# A nanobody against the Obg domain of Gloeobacter violaceus GTPase Obg

Target Obg domain: MQFIDRSEIEVEGGRGGDGMVAYRREKYVPAGGPAGGDGGHGGAVVLEATANLQTLLDFKYRHRFEADDGTKGGPKNLTGAKGKDLVIAVPCGTVVQDAVTGETIGDLTEPGQRLVVAVGGRGGHGNTHFASNQNRAPDYATEGRLGQQRKLLLELKLL

Starting nanobody: DVQLVESGGGLVHPGGSLRLSCAASGRTFSTYYMGWFRQAPGKDREFVAAIRSRDGKTYYADSVQGRFTISRDNDKNSVYLQMNSLKPEDTAVYYCAAKERRGAVDYADDYDYWGRGTQVTVSS

Computed backbone of the complex, before any changes:
């Protein structure tokens, strides 16, 4: 059984879904008012402490993790689904640092404790968001945003 | 269900080049990553390279960075591994693999679909 007390991983939150351009379908009207929904928020990457692990051995071969993207907005003002978070188990006693800056992001000491290490991207707005008196049926929506990308140093503290 | 078939393996001298192909069929490209792993005798299966379907982002093991190039042809449902500057240490069975989003990009047990493998031997 190997014991590993340090590992470096890359994490990326999910991208936000794009907003949609859609219109209400009205009987005998060529184009109705806007009906495009917003995109869903991307998922986050989350570390969770567990008493079931005593080493960082799971990260000997696992270095690159991504959470799910949010989905595109839908017709009838339907908001896209939020992307699912990715929960990564680590041993209790794991200290998490940003590997580029050296900043300590958190210290996971108790079972069930969670630390968000990369946030998901915000969903884009559908055309309904942009409706106004001056533009009653916008033909425009925005893209979802990328999730946060980080490189992490995981270190297991012995005490 | 996804089926993966590798081709292009063979014997090559050190410093030479080889191009592996992986043809995908079935429920194609509902998968988020496709990639390559290799296994030398007596060793664990090792990550080589992966490509993300959404945007073509590529990932490489440190041992092959700058020498290997992964690419994808969506029209042919195929993924390729161009291997240059081959070394005896690259000798292994090479496997094409595909996965959904869950888990790590670079860990074999998180991949859902596997080819049968193709042998690459780098020797005088």
């Amino acid at each position: 059984m190997q014991f590993i007390d340090r590992s470096e991983i890359e994490v990326e939150g999910g991208r936000g879904g794009d907003g949609m351009v859609a219109y209400r379908r009205e009987k005998y009207v060529p184009a109705g008012g806007p009906a495009g929904g917003d995109g869903g928020h991307g998922g986050a990457v989350v570390l969770e402490a567990t008493a079931n692990l005593q080493t960082l051995l799971d990260f000997k071969y696992r270095h690159r993790f991504e959470a799910d993207d949010g989905t595109k907005g839908g017709p009838k003002n339907l908001t896209g689904a939020k992307g699912k978070d990715l929960v990564i188990a680590v041993p209790c006693g794991t200290v998490v640092q940003d590997a580029v800056t050296g900043e300590t992001i958190g210290d996971l000491t108790e079972p069930g404790q969670r630390l968000v290490v990369a946030v998901g991207g915000r969903g884009g707005h559908g055309n309904t968001h942009f409706a106004s008196n001056q533009n009653r049926a916008p033909d425009y929506a925005t893209e979802g945003r990328l999730g946060q990308q980080r490189k992490l140093l995981l270190e297991l503290k012995l005490l | 269900d996804v089926q993966l078939v590798e081709s292009g393996g063979g014997l090559v001298h050190p410093g030479g080049s080889l191009r592996l192909s992986c043809a995908a069929s079935g429920r194609t490209f509902s998968t988020y990553y496709m990639g390559w792993f290799r296994q030398a005798p007596g060793k664990d299966r090792e990550f080589v390279a992966a490509i993300r379907s959404r945007d073509g982002k590529t990932y490489y093991a440190d041992s092959v960075q700058g020498r290997f190039t992964i690419s994808r042809d969506n029209d042919k449902n195929s993924v390729y591994l161009q291997m240059n500057s081959l070394k005896p240490e690259d000798t292994a069975v090479y496997y094409c693999a595909a996965k959904e989003r869950r888990g790590a990009v670079d860990y074999a047990d998180d991949y859902d679909y596997w080819g049968r493998g193709t042998q690459v031997t780098v020797s005088s």

The site centres on the target's Tyr61 to Asp69, running from a loop through a short strand into another loop. Arg62 and Arg64 make one end basic, while Glu66, Asp68, Asp69 and nearby Glu12 form an acidic patch. The nanobody's CDR3 loop lies along this stretch, CDR1 and CDR2 reach the acidic patch, and the framework adds hydrogen bonds. Numbering is sequential along each chain.

All structures and outcomes here come from a prediction model and may not hold for real binding. Each step alters the best design so far, called the reference, and is compared with it.

## The acidic patch and central CDR3

Step 1 changes tyrosine 33 to arginine in CDR1 and arginine 102 to lysine in CDR3, and is predicted to be beneficial. Position 33 trades a hydrogen bond with target Glu66 for a salt bridge. Lys102, whose predecessor had no stable contact, takes over from binder Arg101 in packing against target Asp68. Binder Gly103 gains a backbone hydrogen bond with Glu66, and Val105 settles against the same residue. Better charge pairing and a closer loop may both contribute. This becomes the reference.

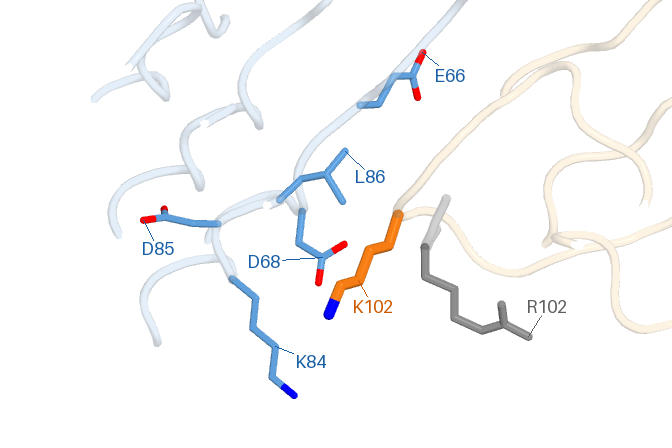
Arginine 102 to lysine near target Glu66 and Asp68, with the old side chain gray, the new one orange and target residues blue. In every panel, a dashed line is a polar contact in that particular model; the text goes by what most predictions agree on, which may be fewer bonds.

Step 2 makes two CDR3 substitutions, glycine 103 to threonine and aspartate 106 to asparagine. The predicted effect is strongly negative, and the model finds no reliable binding arrangement. In the reference, Asp106 hydrogen bonds to the backbone of target His63 and Arg64 and forms a salt bridge with Arg64. Asparagine lacks that charge, while threonine may disturb the backbone pairing with target Glu66.

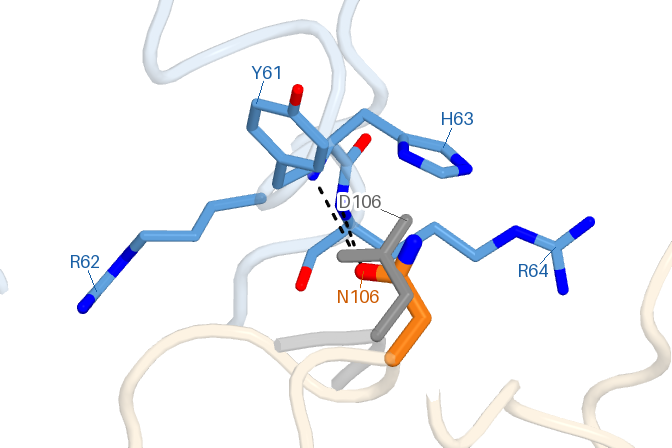
Aspartate 106 to asparagine beside target His63 and Arg64.

Step 3, alanine 104 to isoleucine with tyrosine 107 to phenylalanine, is predicted to boost binding. Alanine touched only target Phe65, whereas isoleucine also reaches Arg62. Phe107 stays against Arg62 but loses target Tyr61. The larger aliphatic side chain plausibly buries more nonpolar surface. Both substitutions are carried forward.

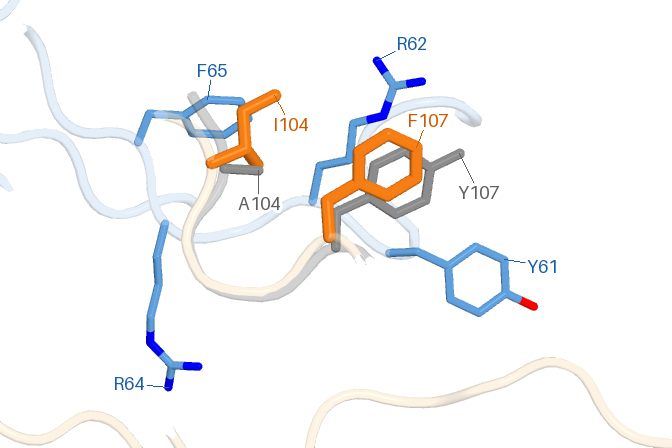
Alanine 104 to isoleucine and tyrosine 107 to phenylalanine, with target Tyr61, Arg62 and Phe65.

## Along the target strand

Step 4 changes CDR2 tyrosine 59 to serine and aspartate 106 to proline, and predicted affinity is much lower. No dependable complex emerges. Serine is probably too short to replace a tyrosine that rests on target Arg64 and hydrogen bonds to Glu66. Proline removes the carboxylate and constrains the loop.

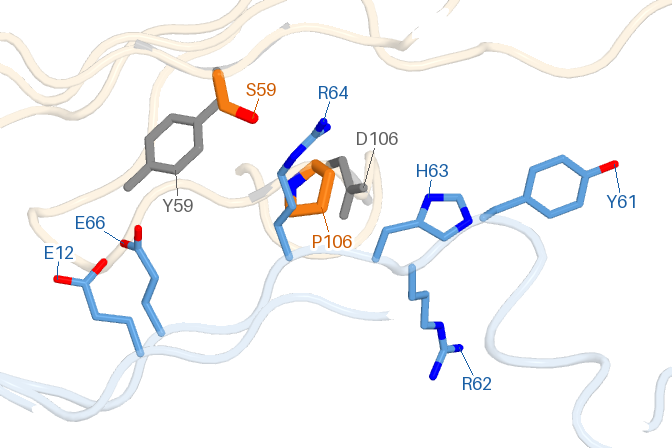
Tyrosine 59 to serine and aspartate 106 to proline, overlaid on the reference pose near target His63, Arg64 and Glu66.

In step 5, arginine 101 to lysine and isoleucine 104 to alanine, both in CDR3, are together predicted to be strongly deleterious. Arg101 formed a salt bridge with target Asp68, which the shorter lysine only grazes. Ala104 keeps target Phe65 but loses Arg62. A new salt bridge from binder Lys102 to target Glu66 apparently cannot compensate.

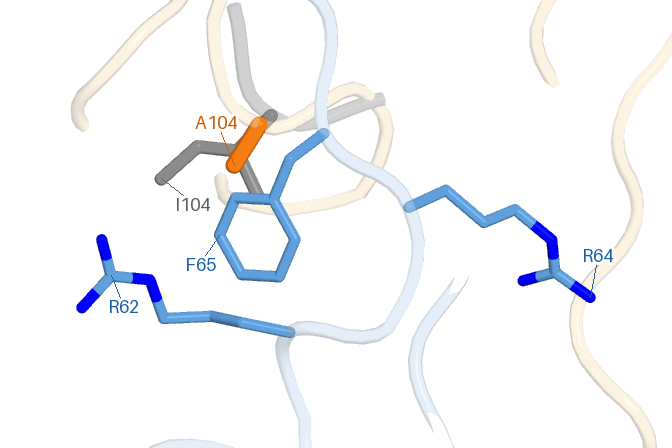
Isoleucine 104 to alanine beside target Arg62 and Phe65.

Step 6 pairs tyrosine 59 to phenylalanine with glycine 103 to arginine and is predicted to diminish binding sharply. The nanobody cannot be placed with confidence. Phenylalanine lacks the hydroxyl that bonded to target Glu66, and arginine may crowd the spot where Gly103 met that residue's backbone.

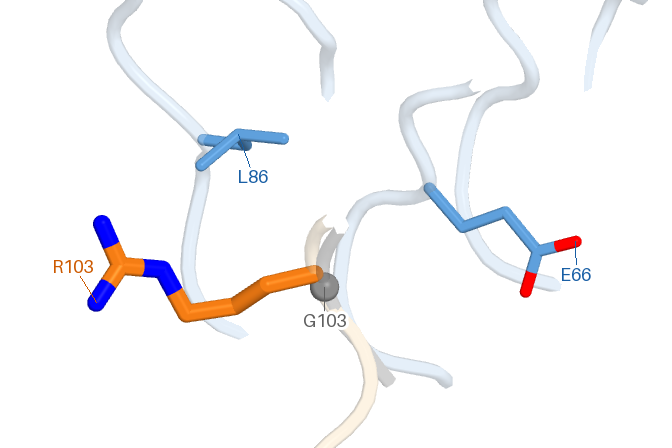
Glycine 103 to arginine near target Glu66 and Leu86.

For step 7, isoleucine 104 to alanine with valine 105 to phenylalanine, the predicted effect is negative. Ala104 still touches target Arg62 and Phe65, and Phe105 keeps valine's backbone bond to target Arg64. However, target Glu66 loses its packing with position 105 and its hydrogen bonds to binder Tyr59 and Gly103, suggesting that the ring is too bulky here.

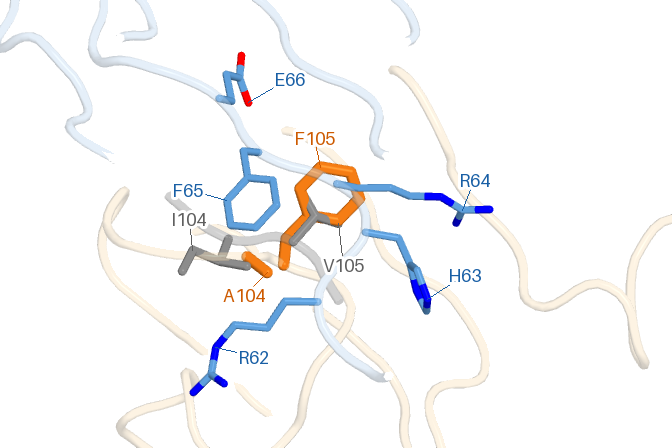
Isoleucine 104 to alanine and valine 105 to phenylalanine along target Arg62 to Glu66.

Step 8 changes valine 105 to glutamate and phenylalanine 107 to glutamine. Predicted affinity is far lower, and the docking is uncertain. Glutamate would put a negative charge beside target Glu66, while glutamine gives up the aromatic face against target Arg62.

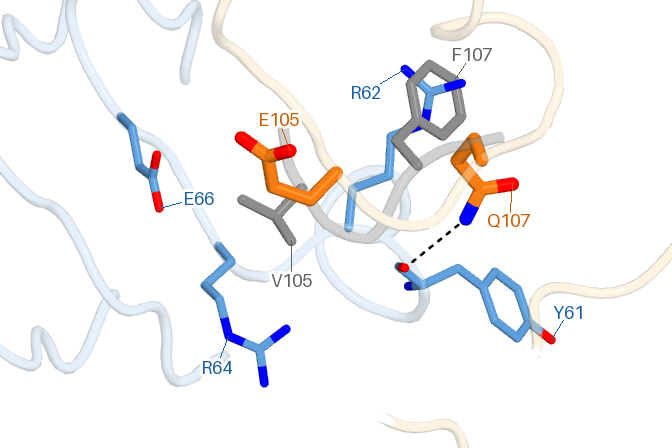
Valine 105 to glutamate and phenylalanine 107 to glutamine, with target Arg62, Arg64 and Glu66.

## CDR2 charges and the CDR3 contact surface

Step 9, CDR2 arginine 54 to lysine with aspartate 106 to serine, is predicted to be highly deleterious and yields no trustworthy complex. Arg54 formed a salt bridge with target Asp69 while lying against the like-charged target Arg15. Lysine preserves its charge, so losing the Asp106 carboxylate seems the likelier cause, though neither substitution is tested alone.

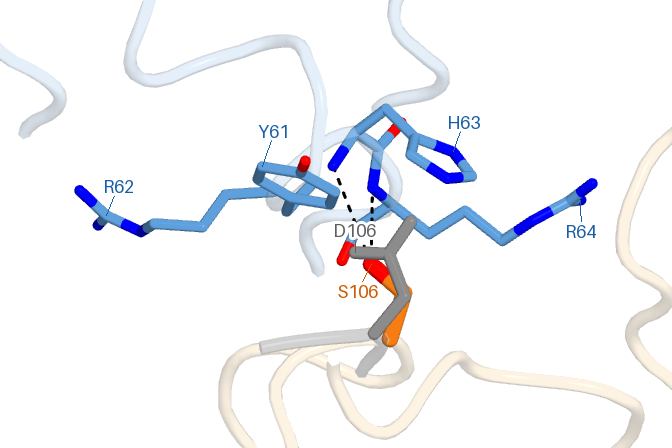
Aspartate 106 to serine near target Arg62, His63 and Arg64.

Step 10 combines CDR2 lysine 57 to arginine with valine 105 to asparagine, for a strongly negative predicted effect. The binding mode is unresolved. Arginine could in principle keep the salt bridge to target Glu12, but polar asparagine may be a poor substitute for valine against target Arg64 and Glu66.

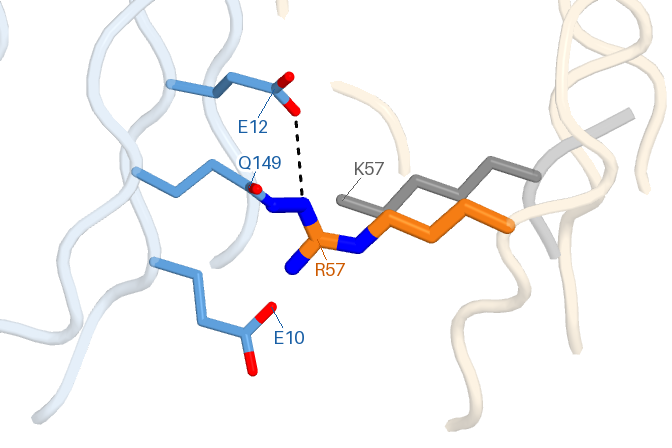
Lysine 57 to arginine near target Glu10, Glu12 and Gln149.

In step 11, arginine 54 to lysine and valine 105 to leucine are predicted to diminish binding greatly. Both are conservative, and there is no credible complex to explain the loss. Valine's beta branching may favor the extended backbone that pairs with target Arg64, or lysine may reach target Asp69 less well.

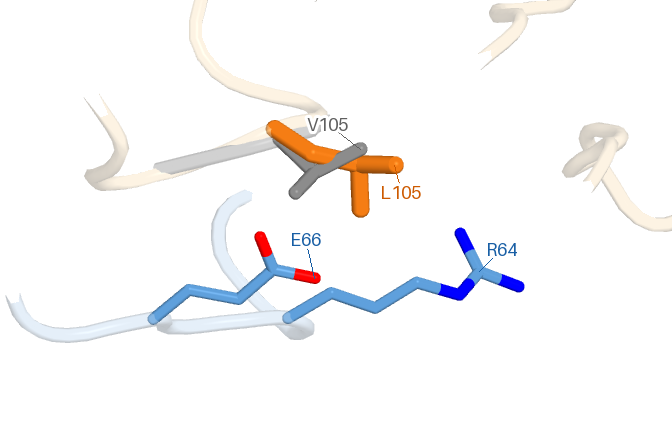
Valine 105 to leucine beside target Arg64 and Glu66.

Step 12 changes lysine 57 to histidine and phenylalanine 107 to glutamine, giving much lower predicted affinity. Histidine, shorter and mostly neutral, loses the salt bridge to target Glu12. Gln107 still lies against target Arg62 and adds a hydrogen bond to it, and binder Tyr32 bonds to target Glu66. These gains seem not to offset the lost charge pair or aromatic ring.

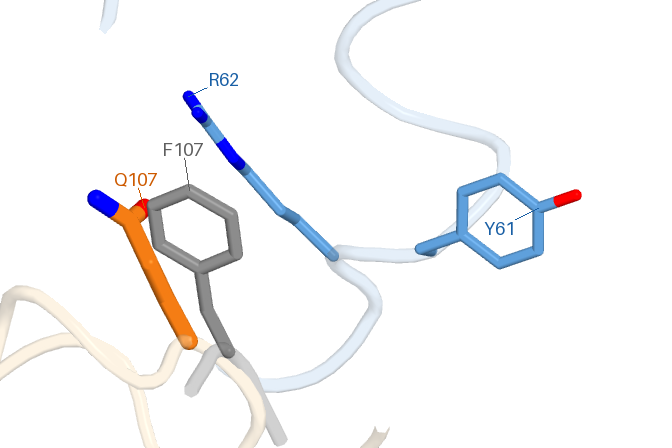
Phenylalanine 107 to glutamine with target Tyr61 and Arg62.

Step 13, aspartate 106 to serine with phenylalanine 107 to proline, is predicted to be strongly deleterious. The old residues held target Arg62 to Arg64, but neither replacement keeps a stable contact. The nanobody shifts, parting its Lys57 from target Glu12 and its Tyr59 from target Arg64. This end of CDR3 therefore appears to help position CDR2.

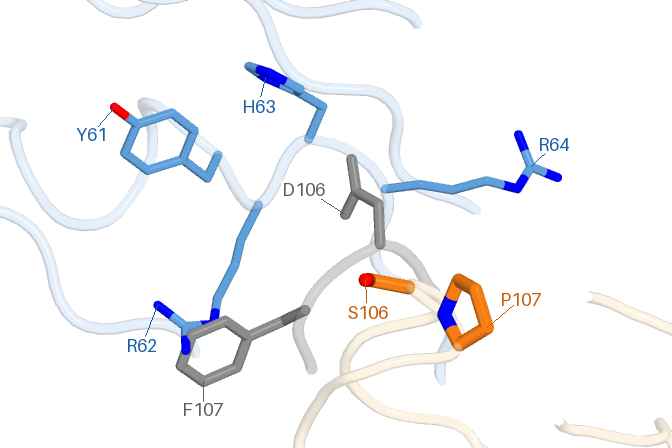
Aspartate 106 to serine and phenylalanine 107 to proline beside target Tyr61 to Arg64.

## The interface rim and the paired backbone

Step 14 changes arginine 33 to histidine in CDR1 and aspartate 109 to glycine in CDR3, and predicted affinity is much higher. Arg33 by now only brushes target Glu66, and His33, Asp109 and Gly109 have no persistent target contact. Binder Arg54 even loses its salt bridge to target Asp69, and binder Lys102 loses some packing. The contacts do not explain the gain. This design becomes the reference.

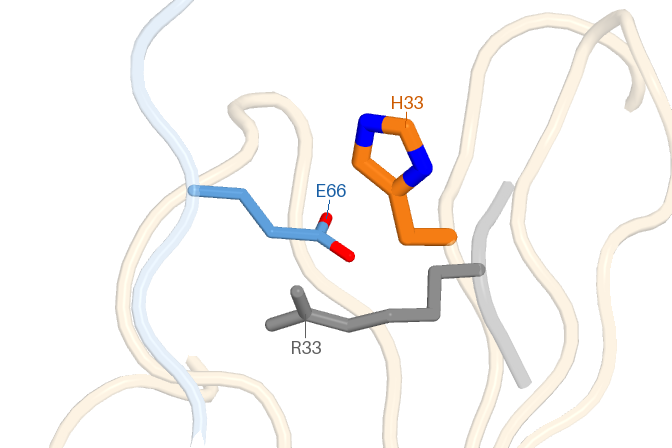
Arginine 33 to histidine near target Glu66.

Step 15, lysine 102 to glycine with phenylalanine 107 to lysine, has a negative predicted effect. Glycine keeps the backbone hydrogen bond to target Asp68 but gives up packing on Glu66 and a salt bridge with Asp69. Lys107 still touches target Arg62, now with a like charge, and binder Asp106 loses its bond to the target His63 side chain. New CDR1 hydrogen bonds to the acidic patch apparently fall short of repaying this.

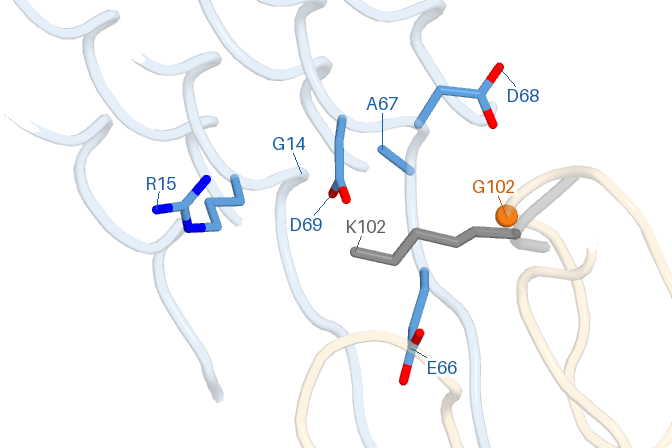
Lysine 102 to glycine with target Glu66, Asp68 and Asp69.

Step 16 changes CDR2 arginine 52 to tyrosine and valine 105 to isoleucine, and is predicted to diminish binding. Arg52 formed salt bridges with target Glu12 and Glu66, whereas tyrosine offers only a hydrogen bond and packing with Glu66. Ile105 holds target Arg64 but no longer touches Glu66. Either loss could matter, despite a new salt bridge from binder Lys102 to Glu66.

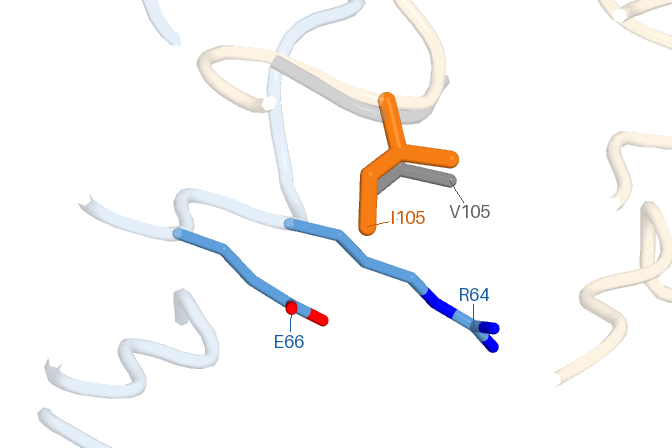
Valine 105 to isoleucine beside target Arg64 and Glu66.

With glycine 103 to lysine and phenylalanine 107 to glutamine in step 17, predicted affinity is far lower. The model settles on no convincing placement. A long side chain may obstruct backbone pairing with target Glu66 despite its complementary charge, and the ring against target Arg62 is also gone.

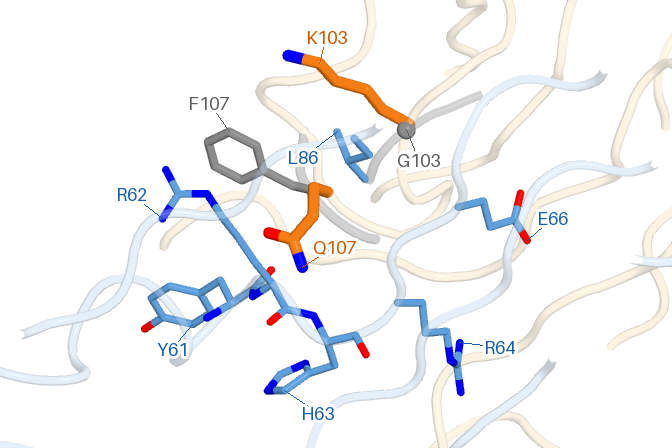
Glycine 103 to lysine and phenylalanine 107 to glutamine, overlaid on the reference pose near target Arg62, Glu66 and Leu86.

Step 18, glycine 103 to asparagine with aspartate 106 to histidine, is predicted to be highly deleterious, again without a reliable complex. The pair probably disturbs hydrogen bonding at both ends of the paired segment, with target Glu66 at one end and His63 and Arg64 at the other.

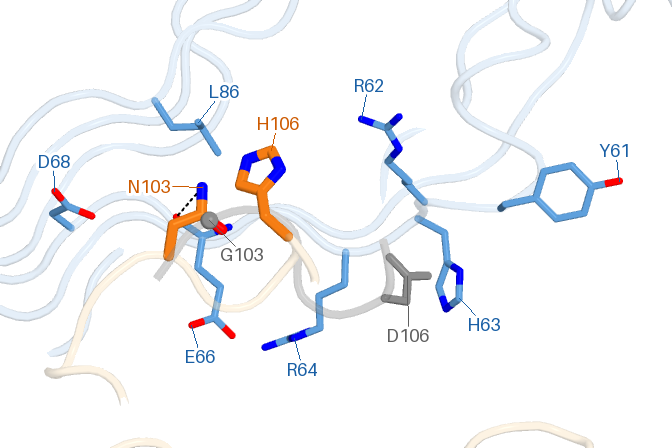
Glycine 103 to asparagine and aspartate 106 to histidine, with target His63, Arg64 and Glu66.

## The whole interface

The best design comes from step 14: DVQLVESGGGLVHPGGSLRLSCAASGRTFSTYHMGWFRQAPGKDREFVAAIRSRDGKTYYADSVQGRFTISRDNDKNSVYLQMNSLKPEDTAVYYCAAKERKGIVDFAGDYDYWGRGTQVTVSS

It differs from the start at His33, Lys102, Ile104, Phe107 and Gly109. Its predicted affinity is much higher, and its interface is modelled with confidence.

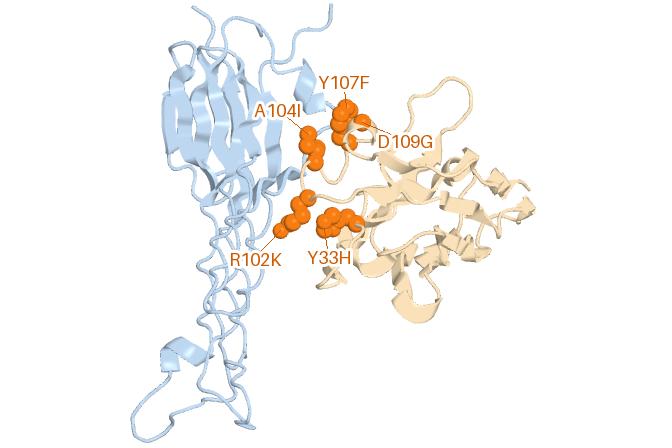
The final complex, with the target pale blue, the binder pale orange and side chains that differ from the start as orange spheres.

The predictions favor a CDR3 that pairs its backbone with target Arg64 and Glu66. On the binder, that means glycine at 103, a larger aliphatic residue at 104 against target Arg62 and Phe65, valine at 105, aspartate at 106 facing target His63 and Arg64, and an aromatic ring at 107. They also favor long, positive side chains opposite the acidic patch, supplied by binder Arg52, Lys57, Arg101 and Lys102, with Tyr59 hydrogen bonding to target Glu66. His33 and Gly109 are favored together, for unclear reasons.

Because substitutions come in pairs, these individual preferences remain inferences. The predictions argue against adding a side chain at 103, removing the carboxylate at 106, making 105 larger or polar, dropping the ring at 107, or stripping the positive charges from 52, 57 and 102.